# Tuning an antibody Fv against a UPF0223 family protein from Bacillaceae

Target sequence: MSDQVYFPISQNWSTEEVIDVVQFFEVVHQAYMKGASREEIMSAYRAFQQVVPSKSEEKQHFKEYEKQSGEIPFYVVRNAKQAKAGAIIRMN

Starting heavy (HC) and light (LC) chains, each numbered sequentially: VH: QVQLVQSGAEVKKPGSSVKVSCKASGGSASIVLYSWVRQAPGQGLEWMGGIIPILGIVNYAQKFQGRVTITADESTSTAYMELSSLRSEDTAVYYCARLGGKDLLTGSLSIVWGQGTLVTVSS VL: AIRMTQSPSSVSASVGDRVTITCRASQGIGYRLAWYQQKPGRAPKLLISTASARASGVPSRFSGGGSGRGFTLTISSLQLEDFATYYCQQLYSKDLTFGQGTKVEIK

Backbone model:
Amino acid sequence: MSDQVYFPISQNWSTEEVIDVVQFFEVVHQAYMKGASREEIMSAYRAFQQVVPSKSEEKQHFKEYEKQSGEIPFYVVRNAKQAKAGAIIRMN
Amino acid sequence: QVQLVQSGAEVKKPGSSVKVSCKASGGSASIVLYSWVRQAPGQGLEWMGGIIPILGIVNYAQKFQGRVTITADESTSTAYMELSSLRSEDTAVYYCARLGGKDLLTGSLSIVWGQGTLVTVSS
Amino acid sequence: AIRMTQSPSSVSASVGDRVTITCRASQGIGYRLAWYQQKPGRAPKLLISTASARASGVPSRFSGGGSGRGFTLTISSLQLEDFATYYCQQLYSKDLTFGQGTKVEIK
């Protein structure tokens, strides 16, 4: 996570799980900055889902991230899912 | 492309403390874990603890509880490990290791080691 | 803390031999396991992470497998540069414990 936005961290997560969660939101941020490849976004999202498998918990984390950052992880993931292999996802 | 450079070897007396530094260069990941690992002569690797500096998360191995302090300075990309109340059994090479995250395309972790710092504890 | 147990503690082998090293965790750790190679006087070097993912530049003769509690590192055809000590490390919990090591020696 850069010096811009904090997001929720669970005390129950192992060190690698914390890194996986943070890495996903860093990829979301990159999609809003320089862009991020479809493959990077989907890989980071799958790792996030392994740590946060509940959809209701995922929505809570996504909402909190959006509240702090103004960036919308749902749209980043959706755009990546709909894109061709190798596409670069750029949010505005 | 990340390189870790540790501070130089030290000779210490029993009961004193040592502080070892580990400076990272060439890395660009914003979230990293620094681990401290020691290796006594002829022995295996022993994890001592670690820090995720940007999050302020520190964990210590139970064996070193109360004797080890791990800190970091984000502005210089440097991690520190301080071990107090030194004994002869603490004579070892002390390594730092940096986990910079996962290669999102291959799934391989980015783990790089420093060169090691010999700490000798003798009277 | 999760205990990691390697076997064998040492193996004597010749160039070209197939060498298999095992690592057993005291509880399930999923795929969160790394293998390292260490030569005398040198820092450890990452070989395998996530149980089976080879690090960049690691020859294909090194392979990792397993999940849960049991893991293997296999060297399919031992080379001169492979004589070293090998360690597993679990990356599942907050304390990132190592196995005790396996020394691979020239016969």

Every structure and binding outcome here comes from computation, not measurement.

## CDR-H3 and its neighbouring loops

Round 1 mutates HC leucine 104 to tyrosine and LC tyrosine 92 to phenylalanine. HC Leu104 nestles against target Gln23, Glu40 and Ala44, its backbone hydrogen-bonding to Ser43; LC Tyr92's backbone bonds to target Ser14. Is binding tighter, looser or the same?

Prediction: looser. No reliable pose emerges. Tyrosine may be too bulky between the target's helices, though neither mutation is isolated.

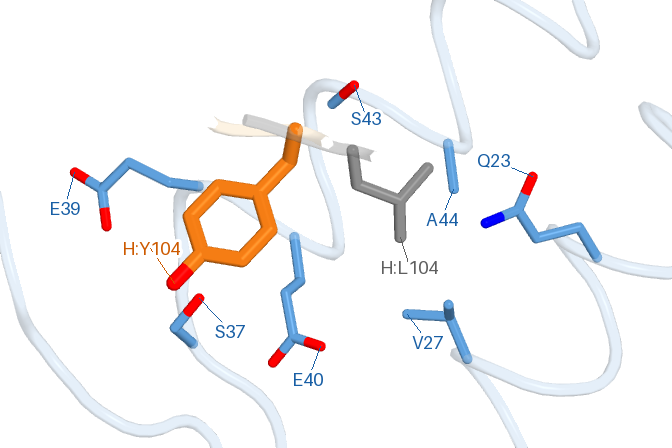
HC leucine 104 to tyrosine near target Gln23, Glu40 and Ala44, with the old side chain gray, the new orange and the target blue. Here and below, any dashes link polar atoms that lie close in one sampled model; the text counts only contacts that most of the models share.

Round 2 changes HC serine 28 to threonine and HC serine 30 to arginine in CDR-H1. Only HC Ser30 holds the target, hydrogen-bonding to Glu26. Does complementarity improve?

Prediction: no, binding is about unchanged. HC Arg30 forms a salt bridge with target Glu26, but HC Ile31 leaves target Ile19, perhaps offsetting it. The starting design remains the parent, the best so far.

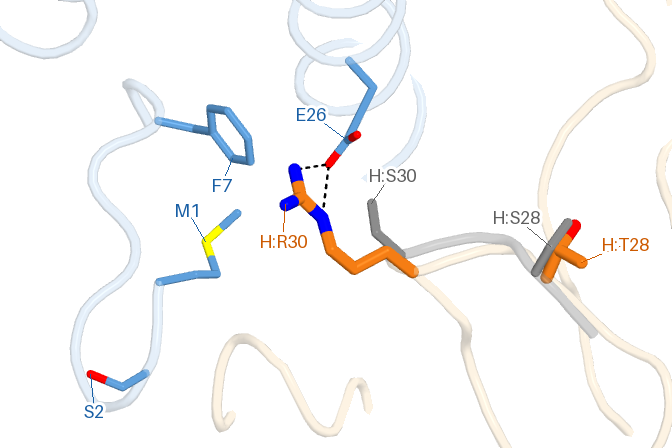
HC serine 28 to threonine and serine 30 to arginine near target Phe7 and Glu26.

Round 3 combines HC serine 30 to arginine, HC leucine 55 to phenylalanine, HC isoleucine 111 to glutamate and LC leucine 91 to tyrosine. HC Ser30 bonds to target Glu26, HC Leu55 rests on target Ile9, HC Ile111 lacks steady contact, and LC Leu91 grazes target Ser14 and Glu16. What would you anticipate?

Prediction: a steep decline. With no dependable pose, the cause cannot be traced.

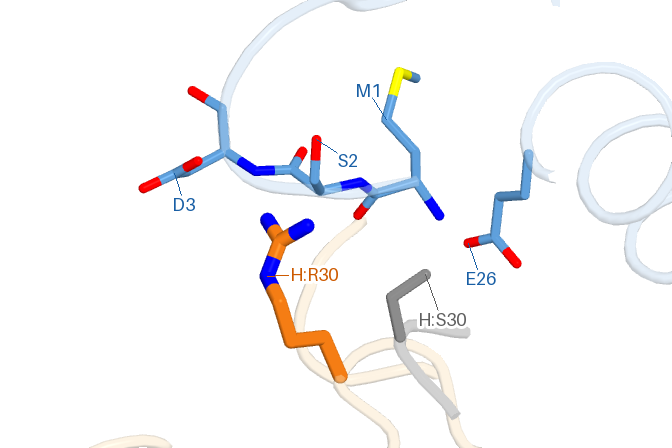
HC serine 30 to arginine, overlaid on the parent's pose, near target Glu26.

Round 4 pairs HC lysine 102 to glutamine with HC leucine 104 to tyrosine. HC Lys102 forms a salt bridge with target Asp20 and a backbone bond to Gln23; HC Leu104 sits between the helices. Is this a worse binder than the parent?

Prediction: yes, far worse. The pose is uncertain, but losing a positive charge beside an acidic surface plausibly compounds any crowding.

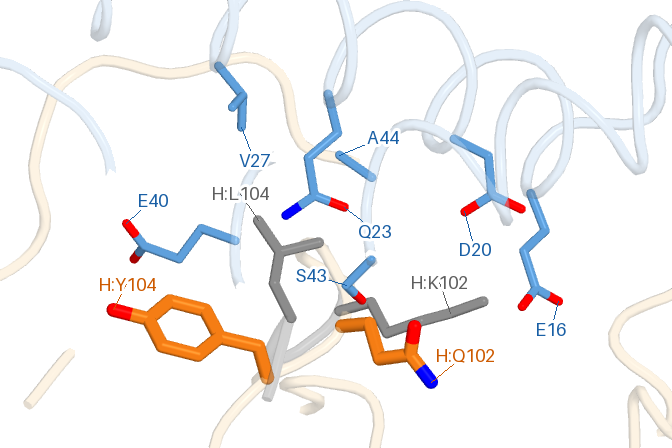
HC lysine 102 to glutamine and leucine 104 to tyrosine, overlaid on the parent's pose, near target Asp20, Gln23 and Ala44.

## CDR-L3 and CDR-H2

Round 5 changes only LC leucine 91 to tyrosine, where leucine brushes target Ser14 and Glu16. Is binding lower or higher?

Prediction: lower. No pose is trustworthy. The ring may fit poorly here, which could partly explain round 3.

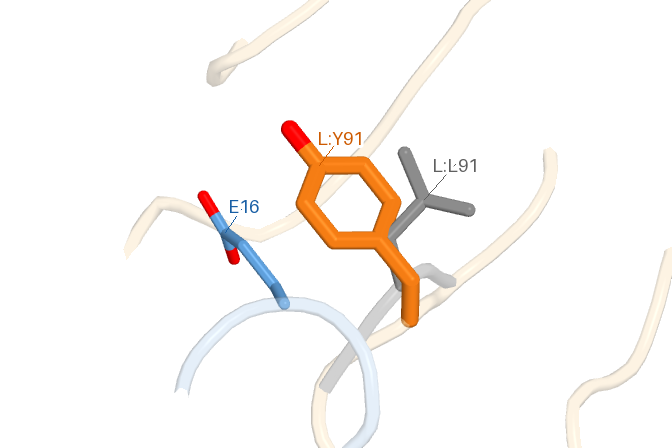
LC leucine 91 to tyrosine near target Glu16.

Round 6 mutates HC leucine 55 to asparagine, at the CDR-H2 contact with target Ile9. Is the result stronger or weaker?

Prediction: weaker. The model settles on no clear pose. A polar amide probably suits this greasy patch poorly.

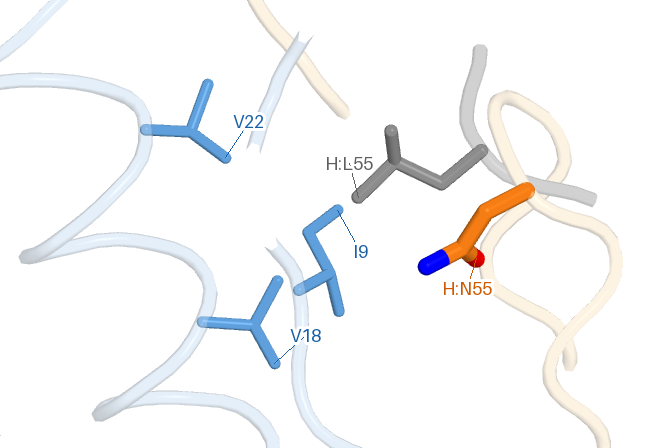
HC leucine 55 to asparagine near target Ile9, Val18 and Val22.

Round 7 changes LC tyrosine 92 to leucine, where the backbone bonds to target Ser14. What is your verdict?

Prediction: about the same. LC Leu92 only skims target Ser14, while HC Ile54 reaches target Phe7 and HC Leu99 reaches target Ile19. The ring seems dispensable, and the parent stays.

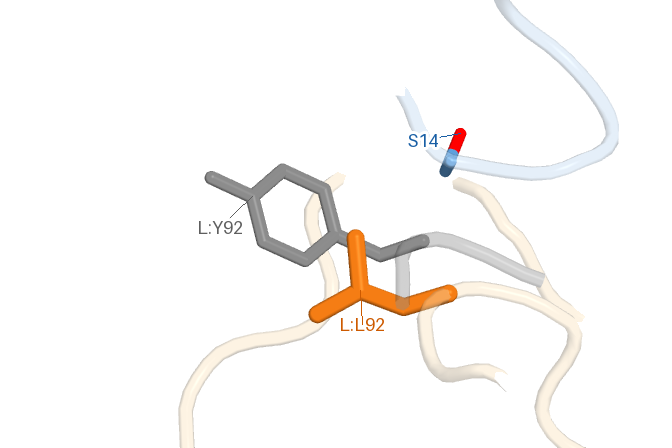
LC tyrosine 92 to leucine near target Ser14.

## Around target Glu16 and Asp20

Round 8 mutates HC lysine 102 to arginine and LC leucine 96 to tryptophan. The lysine pairs with target Asp20; the leucine has no steady contact. Does the fit improve?

Prediction: yes, binding improves, making this the new parent. HC Arg102 bridges both target Glu16 and Asp20, and HC Leu99 meets target Ile19, although contacts with target Glu39 and Ser14 lapse. Arginine's broad charged tip may help, but LC Trp96, without steady contact here, could contribute indirectly.

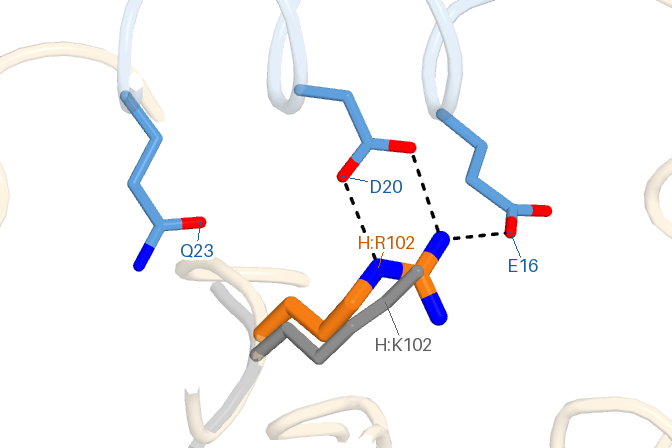
HC lysine 102 to arginine near target Glu16, Asp20 and Gln23.

Round 9 changes LC leucine 91 to proline, again beside target Ser14 and Glu16. What outcome do you expect?

Prediction: a decline. LC Pro91 lies against target Glu16 and bonds to Ser14 through its backbone, but Glu16 loses its salt bridge with HC Arg102 and its packing with LC Arg32. Those losses probably outweigh the gains.

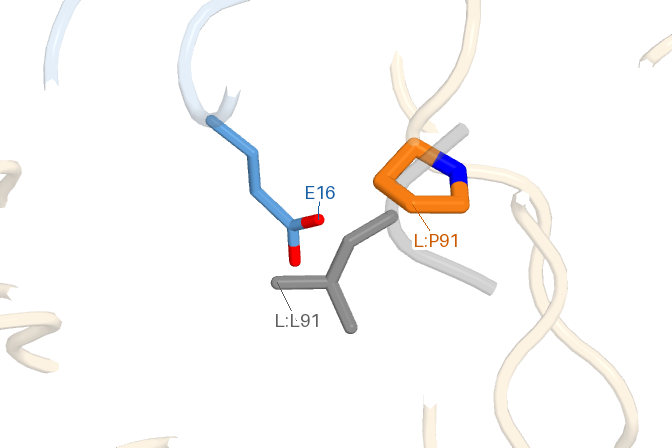
LC leucine 91 to proline near target Glu16.

Round 10 mutates HC leucine 99 to arginine, at a CDR-H3 position touching target Ile19. Does it bind worse than the parent?

Prediction: no, far better, and it becomes the parent. HC Arg99 forms a salt bridge with target Glu16. HC Leu33 and Ile52 now cover target Ile19, and HC Ile57 meets target Val18. Arginine apparently supplies a matching charge while its neighbours take over the nonpolar packing.

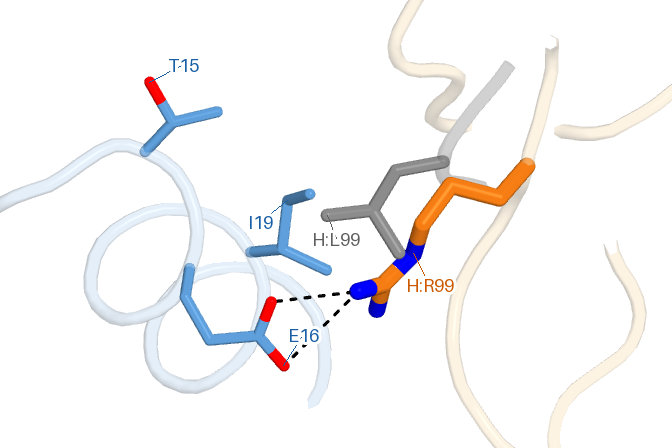
HC leucine 99 to arginine near target Thr15, Glu16 and Ile19.

Round 11 combines HC arginine 99 to leucine, HC arginine 102 to lysine, LC aspartate 95 to glutamate and LC tryptophan 96 to arginine. In this parent, HC Arg99 pairs with target Glu16, HC Arg102 bonds to target Gln23 and Ser43, LC Trp96 covers target Thr15 and Glu16, and LC Asp95 lacks steady contact. Does binding fall or rise?

Prediction: it falls sharply. LC Arg96 bridges to target Glu16 and HC Lys102 to target Asp20, but HC Leu33 and Ile52 leave target Ile19. Charge supplied elsewhere apparently cannot replace the parent's arrangement.

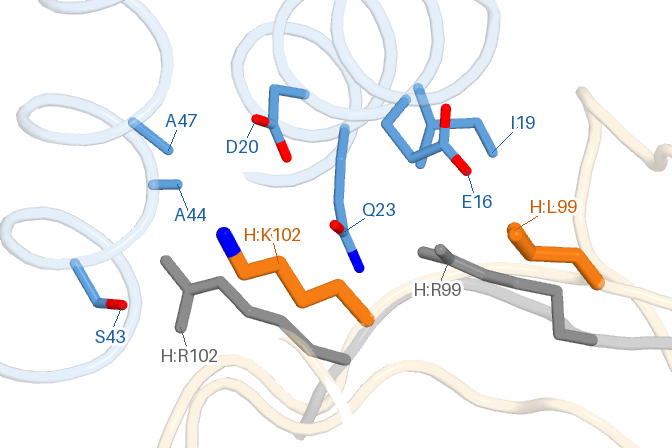
HC arginine 99 to leucine and arginine 102 to lysine near target Glu16, Ile19 and Asp20.

## CDR-H2 and the periphery

Round 12 changes HC isoleucine 54 to arginine and LC glycine 30 to asparagine, neither steadily touching the target. Would you call the result stronger or weaker?

Prediction: neither, so the parent stays. HC Arg54 grazes target Val5, Phe7 and Glu26, and LC Asn30 grazes target Gln50, probably too lightly to matter.

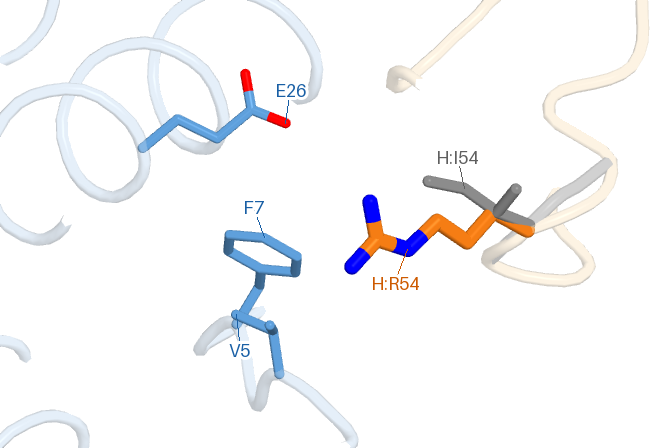
HC isoleucine 54 to arginine near target Val5, Phe7 and Glu26.

Round 13 combines HC leucine 55 to phenylalanine, HC serine 110 to asparagine, LC glycine 30 to asparagine and LC aspartate 95 to glutamate. HC Leu55 brushes target Phe7, Ile9, Val18 and Val22; the others lack steady contact. Tighter, looser or the same?

Prediction: tighter, and all four mutations carry forward. HC Phe55 presses against target Ile9, Val18 and Val22, while the other three stay clear. Fuller nonpolar packing is a plausible reason, though phenylalanine is never tested alone and also appears in round 3's decline.

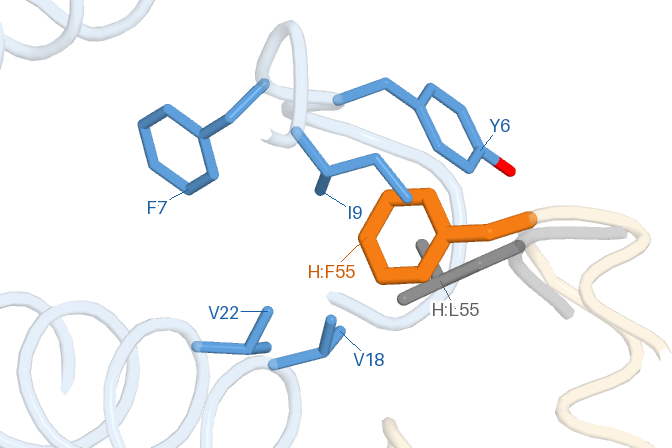
HC leucine 55 to phenylalanine near target Ile9, Val18 and Val22.

## Along the target's helices

Round 14 mutates HC leucine 33 to arginine and HC arginine 99 to asparagine. The leucine lies on target Thr15 and Ile19; the arginine pairs with Glu16 and also touches Ile19. Is complementarity better?

Prediction: no, binding is much worse. HC Arg33 takes over the salt bridge and HC Asn99 hydrogen-bonds to target Glu16, but neither covers Ile19, and HC Ile57 leaves target Val18. Relocating the charge seems to cost valuable packing.

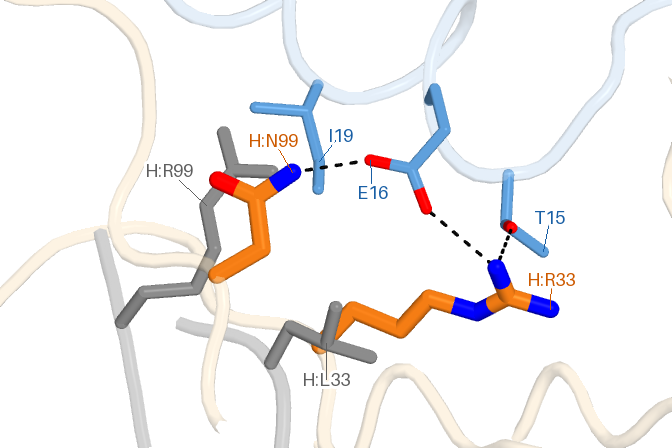
HC leucine 33 to arginine and arginine 99 to asparagine near target Thr15, Glu16 and Ile19.

Round 15 combines HC isoleucine 52 to tyrosine, HC arginine 99 to glutamine, HC leucine 109 to tyrosine and LC tyrosine 92 to serine. HC Ile52 covers target Thr15, Val18 and Ile19, and HC Arg99 pairs with target Glu16. HC Leu109 skims that glutamate, and LC Tyr92 skims target Ser14. What do you anticipate?

Prediction: a decline. HC Tyr52 keeps the packing, LC Ser92's backbone bonds to target Ser14, and HC Gln99 and Tyr109 hydrogen-bond to target Glu16. Neutral partners probably fall short of the salt bridge.

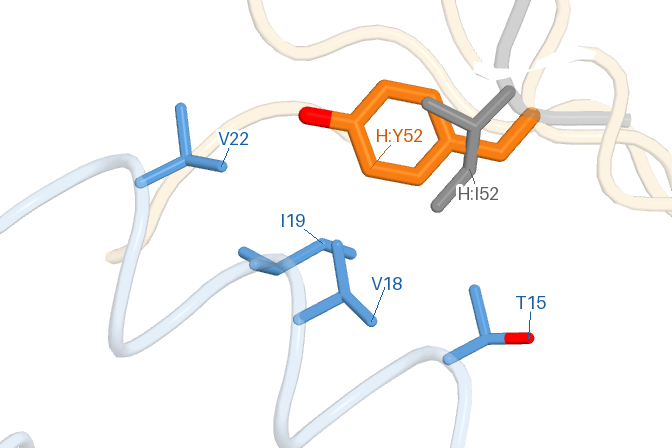
HC isoleucine 52 to tyrosine near target Thr15, Val18 and Ile19.

Round 16 combines HC isoleucine 31 to glutamate, HC phenylalanine 55 to serine, HC leucine 105 to aspartate and LC leucine 91 to tyrosine. These residues contact, respectively, target Ile19, Val22 and Glu26; Ile9, Val18 and Val22; Glu39 and Glu40; and Glu16. Is this binder worse than the parent?

Prediction: yes, far worse. HC Glu31 and Asp105 disengage, HC Ser55 keeps only target Ile9, and LC Tyr91 still touches target Glu16. Lost packing and repulsion between acids probably both contribute.

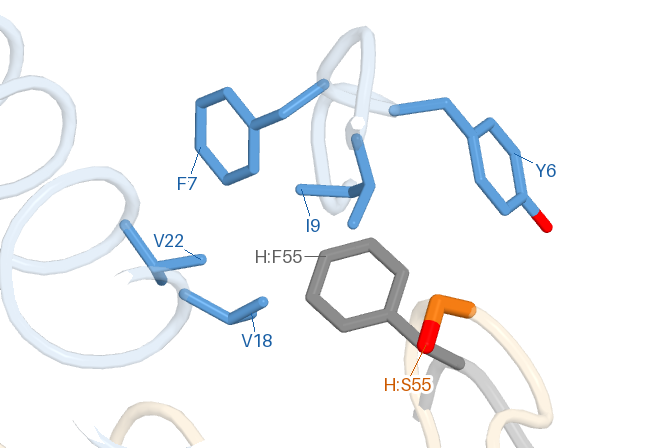
HC phenylalanine 55 to serine near target Ile9, Val18 and Val22.

Round 17 combines HC glycine 100 to proline, HC arginine 102 to tyrosine, HC leucine 109 to phenylalanine and LC tryptophan 96 to serine. HC Gly100 and Leu109 graze target Ile19 and Glu16 respectively, HC Arg102 bonds to target Gln23 and Ser43, and LC Trp96 covers target Thr15 and Glu16. Is binding lower or higher?

Prediction: much lower. HC Tyr102 keeps bonds to target Gln23 and the Ser43 backbone and reaches Ala47, but the other three lose contact. Uncovering target Thr15 and Glu16 may hurt, as may proline stiffening CDR-H3.

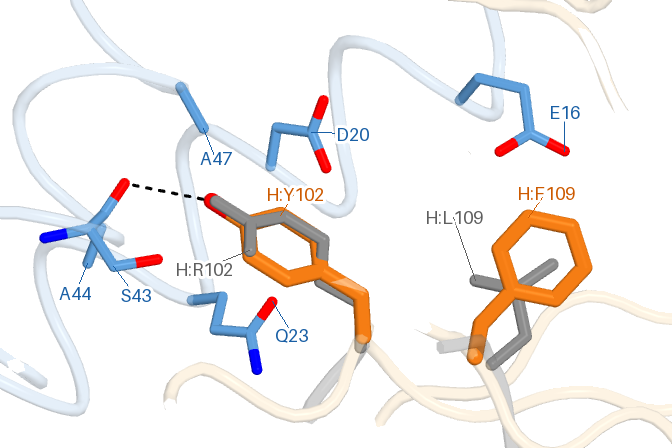
HC arginine 102 to tyrosine and leucine 109 to phenylalanine near target Glu16, Gln23, Ser43 and Ala47.

## What this target wants

The best design comes from round 13 and is predicted to bind far better than the start, with a confidently modelled interface. It carries HC Phe55, Arg99, Arg102 and Asn110, and LC Asn30, Glu95 and Trp96.

Final sequences: VH: QVQLVQSGAEVKKPGSSVKVSCKASGGSASIVLYSWVRQAPGQGLEWMGGIIPIFGIVNYAQKFQGRVTITADESTSTAYMELSSLRSEDTAVYYCARRGGRDLLTGSLNIVWGQGTLVTVSS VL: AIRMTQSPSSVSASVGDRVTITCRASQGINYRLAWYQQKPGRAPKLLISTASARASGVPSRFSGGGSGRGFTLTISSLQLEDFATYYCQQLYSKEWTFGQGTKVEIK

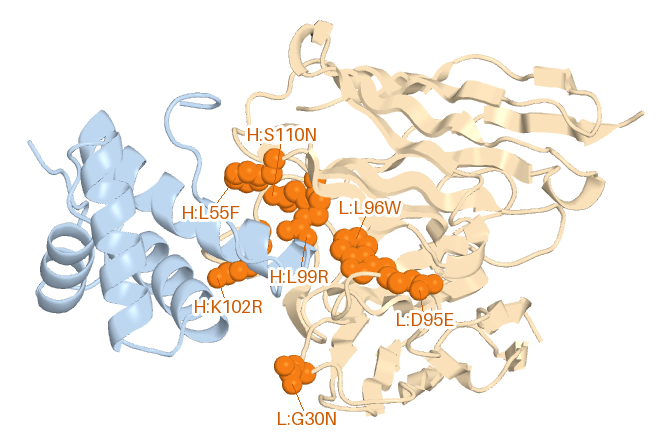
The final complex, with the target pale blue, the binder pale orange and side chains differing from the start as orange spheres.

The predictions favor positive charge facing target Glu16 and Asp20, supplied by HC Arg99 and LC Arg32. HC Arg99 has the clearest support, giving a large gain on its own. They also favor nonpolar cover over target Ile9, Thr15, Val18, Ile19 and Val22, from HC Ile31, Leu33, Ile52, Phe55 and Ile57 and LC Trp96. Toward the target's second helix, the preferred design has HC Arg102 hydrogen-bonding to Ser43, with leucines at HC 104 and 105 against Glu39, Glu40 and Ala44.

The predictions argue against small polar residues at HC 55, neutral residues at HC 99, and tyrosine or proline at LC 91. On evidence from combined mutations only, they also disfavor tyrosine at HC 104, acids at HC 31 or 105, and moving a charge at the expense of packing.